Antibody designs against a Marinagarivorans sulfur carrier protein

The binder covered a target surface running from a mostly nonpolar patch of strands, across a loop bearing a phenylalanine and a glutamate, to a short, charged helix. The structures and binding effects described here were all computed, and none was measured at the bench.

Target sequence: MTTTINISINGERQDTAENNLAKLIATLNTGDQYAVARNGEFVPKRLHEETVLEDGDTLDIVTPVGGG

Starting antibody Fv: VH: QVQLVQSGAEVKKPGSSVKVSCKASGGTYTLYIDGWVRQAPGQGLEWVGSVLPGFGMTNYARKFQGRVTITADKSSNIAYMELTSLRFEDTAVYYCARTDVGFSGSPSKDEDEDSHVWGQGTTVTVSS VL: QSALTQPPSASGSPGQSVTISCTGTYNDKKYYEYVSWYQQHAGKVPKLMIFENSFRPSGVPDRFSGSKSGNTASLTVSGLQAEDEADYYCSSDEYSYSSIVFGGGTKLTVL

Numbering is sequential along each chain. Antibody residues are marked heavy or light, and unmarked residues belong to the target. Each design was built on and compared with the best one so far, called the working design.

The first design made heavy F55Y in CDR-H2, where the phenylalanine had lain against Ala35, Val36, Ala37, Phe42, Asp60 and Val62. This was predicted to weaken binding greatly, and it was dropped. The model could not place the variant reliably. The added hydroxyl may have found neither room nor a hydrogen-bonding partner in this largely nonpolar patch.

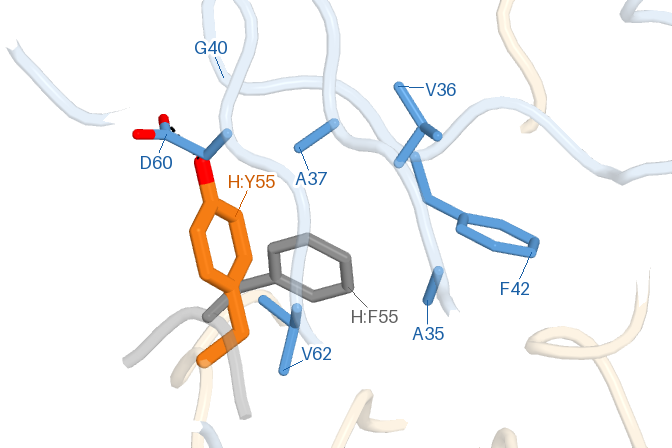
Heavy F55Y near Ala35, Ala37, Phe42 and Val62, with the old side chain gray, the new one orange and target residues blue. These views use one predicted model apiece and draw its polar contacts as dashes; the description keeps to bonds found in a majority of the models.

Light Y34F removed the hydroxyl from a CDR-L1 tyrosine that touched Arg46 and Leu47 on the helix. Predicted binding was essentially unchanged, so the tyrosine stayed. The phenylalanine met only Leu47, suggesting that the hydroxyl contributed little.

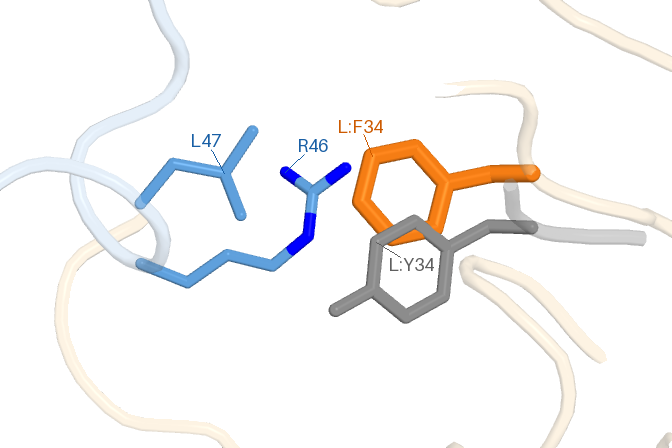
Light Y34F beside Arg46 and Leu47.

Heavy F55Y, at the strand patch, was then paired with light Y32F, at a CDR-L1 tyrosine resting on Leu47. The pair was predicted to weaken binding sharply and was discarded. Again no dependable complex emerged. Heavy F55Y had done as much alone, so little could be learned about light Y32F.

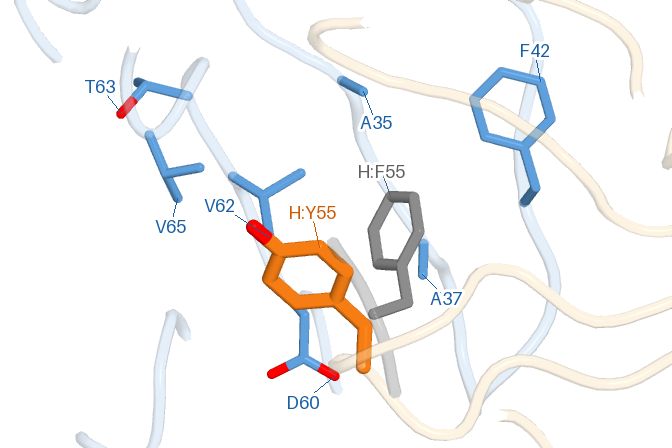
Heavy F55Y with Ala35, Ala37, Phe42, Asp60 and Val62.

Heavy F55L put a leucine over the strand patch, while heavy G102N replaced a CDR-H3 glycine whose backbone hydrogen-bonded to Lys45. Together they were predicted to strengthen binding, and this became the working design. Heavy Leu55 lay against Ala35, Ala37, Asp60 and Val62, and heavy Asn102 hydrogen-bonded to Gln33. Heavy Met57 also reached Glu41 and Phe42, and heavy Pro107 reached Glu49. A compact nonpolar side chain on the strands and an amide beside a glutamine both made chemical sense, but their effects could not be separated.

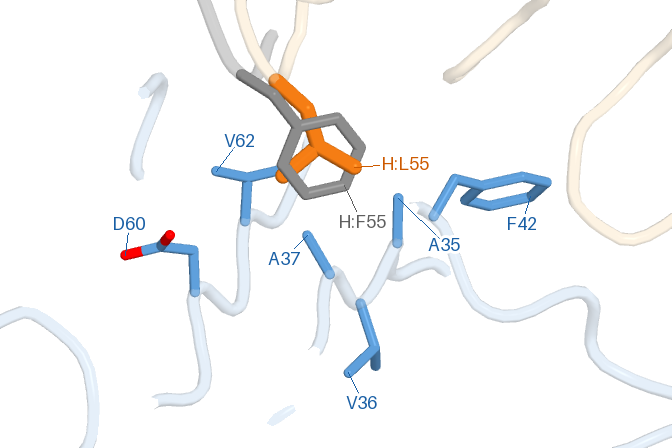
Heavy F55L against Ala35, Val36, Ala37, Phe42, Asp60 and Val62.

Heavy V101T altered a CDR-H3 valine touching Phe42, and light E52W replaced a CDR-L2 glutamate lying against Arg46. A large weakening of binding was predicted, and neither was kept. The variant's position on the target was uncertain. A hydroxyl beside the aromatic ring, or a bulky indole replacing an acid beside the arginine, could have been responsible.

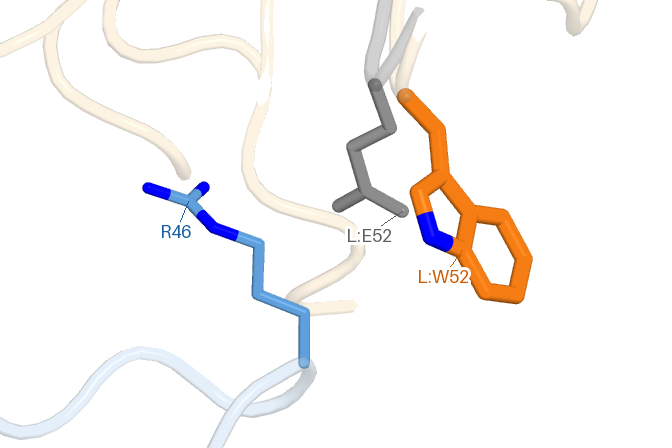
Light E52W near Arg46, with the variant laid onto the earlier design's pose.

The next design combined heavy N102L, at the asparagine bonded to Gln33, with light Y34W, at the tyrosine touching Arg46. It was predicted to weaken binding markedly and was set aside. Both new side chains touched the same partners, but leucine could not make the hydrogen bond. Heavy Pro107 left Glu49, and a salt bridge from heavy Asp110 to Lys45 disappeared. Lost polar pairing or crowding by the tryptophan may have been the cause.

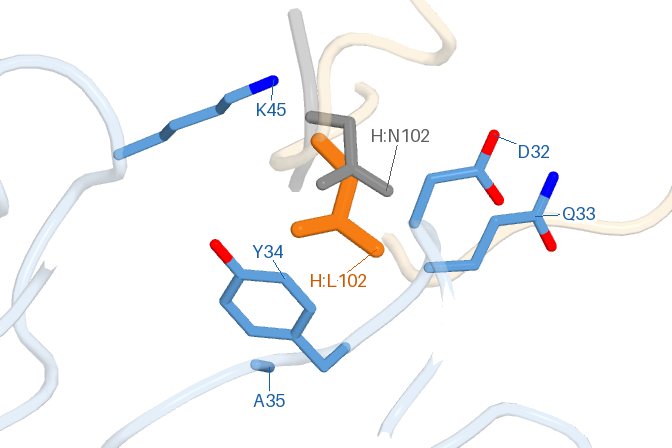
Heavy N102L among Asp32, Gln33, Tyr34, Ala35 and Lys45.

Heavy L31F enlarged a CDR-H1 leucine that touched Tyr34, Ala35, Val62, Thr63 and Pro64, and heavy P107R replaced the proline against Glu49. These changes were predicted to weaken binding severely and were not retained. The phenylalanine added Gln33 to its neighbors, but the arginine found no lasting partner, and the salt bridge to Lys45 was lost. Removing the proline may have loosened CDR-H3, though the larger ring could also have been at fault.

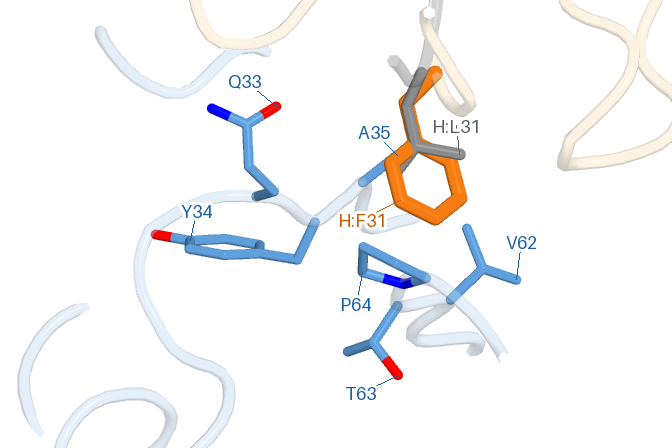
Heavy L31F beside Gln33, Tyr34, Ala35, Val62, Thr63 and Pro64.

Heavy I33V shortened a CDR-H1 isoleucine touching Phe42. With it came light Y97G in CDR-L3, where the tyrosine touched Phe42, Pro44 and Arg46 and hydrogen-bonded to the arginine. The combination was predicted to weaken binding, leaving the working design in place. Neither smaller residue kept steady contact with the target, which probably left Phe42 less well covered.

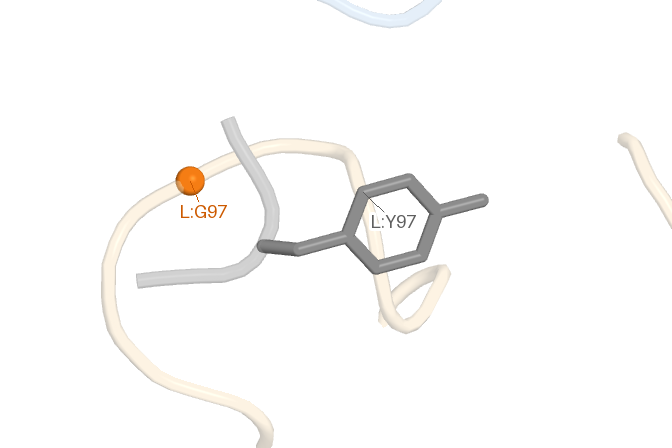
Light Y97G, with the old binder laid onto the new pose and no target residue close enough to draw.

Light E33R reversed the charge of a CDR-L1 residue that had no persistent target contact. The reversal was predicted to weaken binding and was rejected. The arginine did form a salt bridge with Glu50, but heavy Asp110 lost Lys45, heavy Pro107 lost Glu49, and light Tyr97 lost its hydrogen bond to Arg46. The new pairing apparently cost more along the helix than it returned.

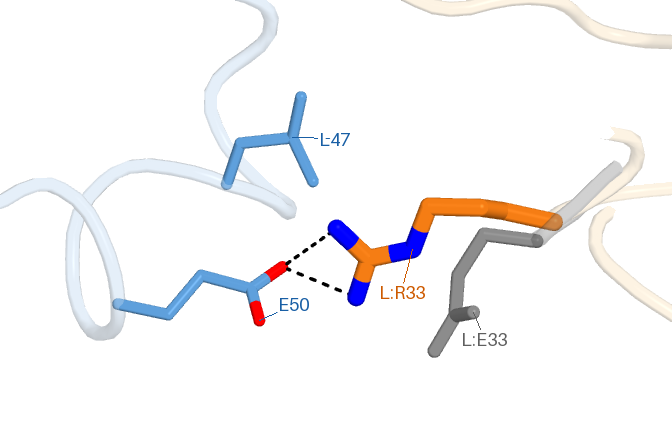
Light E33R near Leu47 and Glu50.

In CDR-L3, light Y95L replaced a tyrosine touching Leu47, and light Y97K replaced the one spanning Phe42, Pro44 and Arg46. This design was also predicted to weaken binding, and it was dropped. The leucine still met Leu47, but the lysine engaged nothing consistently, and the salt bridge to Lys45 went missing. In this setting, nothing seemed to take over the ring's coverage of Pro44 and Arg46.

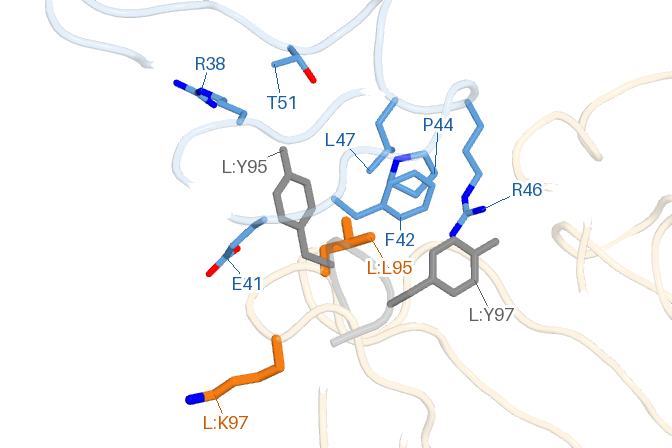
Light Y95L and Y97K near Glu41, Phe42, Pro44, Arg46 and Leu47.

Light S98L changed a CDR-L3 serine with no steady hold on the target. The single change was predicted to strengthen binding and entered the working design. The leucine reached Phe42, and light Tyr95 traded Leu47 for Phe42 and a hydrogen bond to Glu41, while light Tyr97 left Phe42. The gain plausibly came from nonpolar cover for the ring, the rearranged loop contacts, or both.

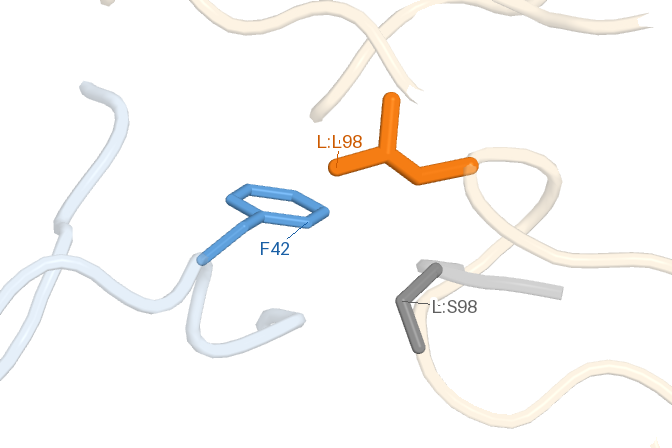
Light S98L beside Phe42, with the old binder laid onto the new pose.

Heavy V101M lengthened the valine on Phe42, and light Y95L replaced the tyrosine now engaging Glu41 and Phe42. The prediction was for greatly weakened binding, and the design was abandoned. The methionine touched Ala35 and Phe42, and the leucine touched Phe42, Pro44 and Arg46, yet CDR-H3 lost its contacts with Lys45 and Glu49. The longer methionine may have displaced that loop, although it was not tested alone.

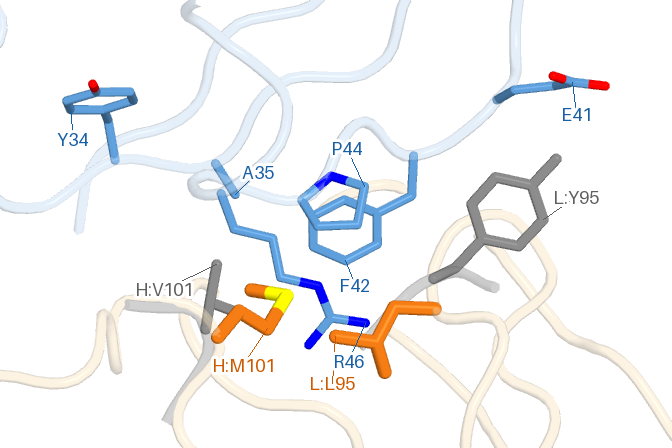
Light Y95L and heavy V101M around Ala35, Phe42, Pro44 and Arg46.

In CDR-H2, heavy L52F enlarged a leucine touching Phe42, while heavy L55V shortened the leucine over Ala35, Ala37, Phe42, Asp60 and Val62. This was predicted to weaken binding substantially, and both leucines stayed. The new phenylalanine met Ala35 and Phe42, but the valine reached only Ala37, and the CDR-H3 links to Lys45 and Glu49 were lost. Valine was probably too short to cover the strands, and the ring may have crowded the site.

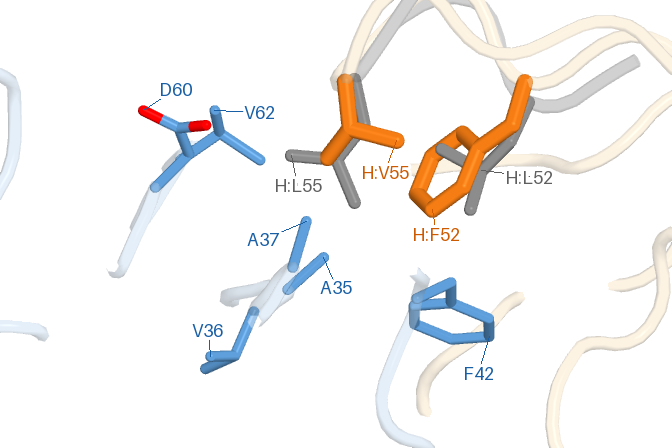
Heavy L55V and L52F near Ala35, Ala37, Phe42, Asp60 and Val62.

Heavy G54A added a methyl group to a CDR-H2 glycine that just grazed Val62, and light Y95L again replaced the tyrosine at Glu41 and Phe42. The two were predicted to strengthen binding and were carried forward. The alanine still only brushed Val62, while the leucine lay across Phe42, Pro44 and Arg46. Light Ser96 hydrogen-bonded to the backbone of Phe42, and light Leu98 left the ring. The leucine may have fitted this stretch well, or the alanine may have steadied its loop. The result also pointed suspicion toward heavy V101M in its earlier pairing with light Y95L.

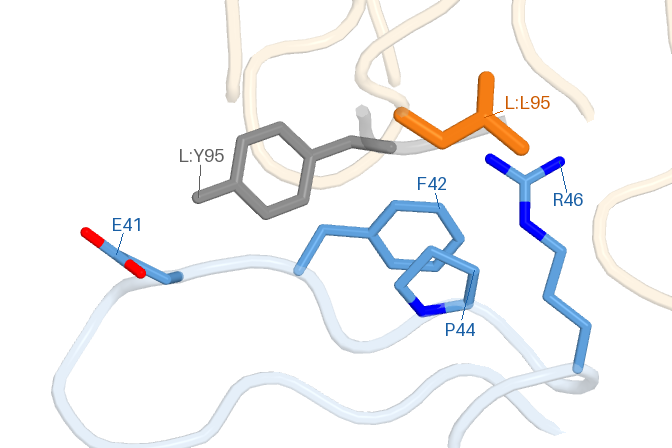
Light Y95L among Glu41, Phe42, Pro44 and Arg46.

Light Y97K replaced the tyrosine, by now touching and hydrogen-bonding to Glu41, and light I100V trimmed a CDR-L3 residue with no regular target contact. Predicted binding hardly moved, and the working design stood. The lysine formed a salt bridge with Glu41 and the valine stayed clear, while light Ser96 lost its backbone hydrogen bond. Unlike before, the lysine had a partner, and one polar interaction seemed to substitute for another.

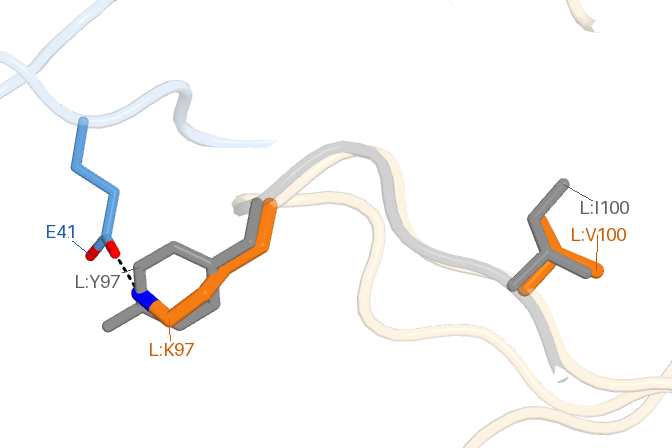
Light Y97K and I100V, shown with Glu41.

Heavy L31I exchanged the leucine against Tyr34, Thr63 and Pro64 for its isomer. It was predicted to leave binding about the same and was not adopted. The isoleucine additionally reached Ala35 and Val62, and heavy Asn102 hydrogen-bonded to the backbone of Tyr34, but the salt bridge to Lys45 was lost. Gains and losses appeared to cancel.

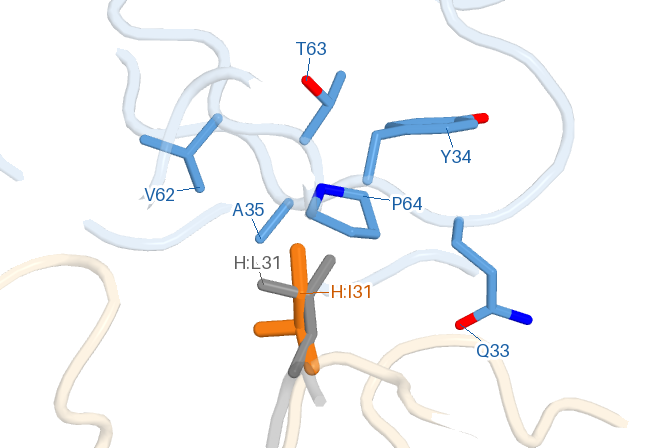
Heavy L31I with Gln33, Tyr34, Ala35, Val62, Thr63 and Pro64.

The best design overall carried heavy G54A, F55L and G102N with light Y95L and S98L. Its interface was modeled confidently, and it was predicted to bind far more strongly than the starting antibody.

Final sequence: VH: QVQLVQSGAEVKKPGSSVKVSCKASGGTYTLYIDGWVRQAPGQGLEWVGSVLPALGMTNYARKFQGRVTITADKSSNIAYMELTSLRFEDTAVYYCARTDVNFSGSPSKDEDEDSHVWGQGTTVTVSS VL: QSALTQPPSASGSPGQSVTISCTGTYNDKKYYEYVSWYQQHAGKVPKLMIFENSFRPSGVPDRFSGSKSGNTASLTVSGLQAEDEADYYCSSDELSYLSIVFGGGTKLTVL

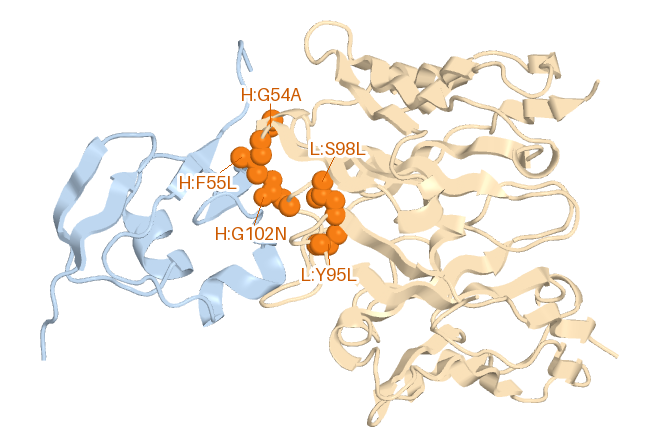
The final complex, with the target pale blue, the binder pale orange and side chains differing from the start as orange spheres.

The predictions favored a nonpolar enclosure around Phe42, supplied by heavy Ile33, Leu52, Leu55, Met57 and Val101 and light Leu95. On the strands, they favored leucine at heavy 55 over Ala35, Ala37 and Val62, and either leucine or isoleucine at heavy 31 near Pro64. Leucine also helped at light 98, though its direct contact did not persist.

Around that core, the favored design offered polar partners: heavy Asn102 for Gln33, light Ser96 for the Phe42 backbone, and light Tyr97 for Glu41, where lysine also served. Acidic residues met the basic side chains of the helix, heavy Asp110 at Lys45 and light Asp93 and Glu52 at Arg46, while heavy Pro107 rested against Glu49. The Lys45 salt bridge vanished in many weakened designs, but also in a neutral one, so it was not decisive alone.

The predictions argued most directly against tyrosine at heavy 55 and arginine at light 33. Less certainly, because the changes came in pairs, they disfavored shrinking, enlarging or adding polarity to the heavy-chain aliphatic residues around Phe42, and placing tryptophan beside Arg46. New contacts tended not to pay when established ones along the helix were given up for them.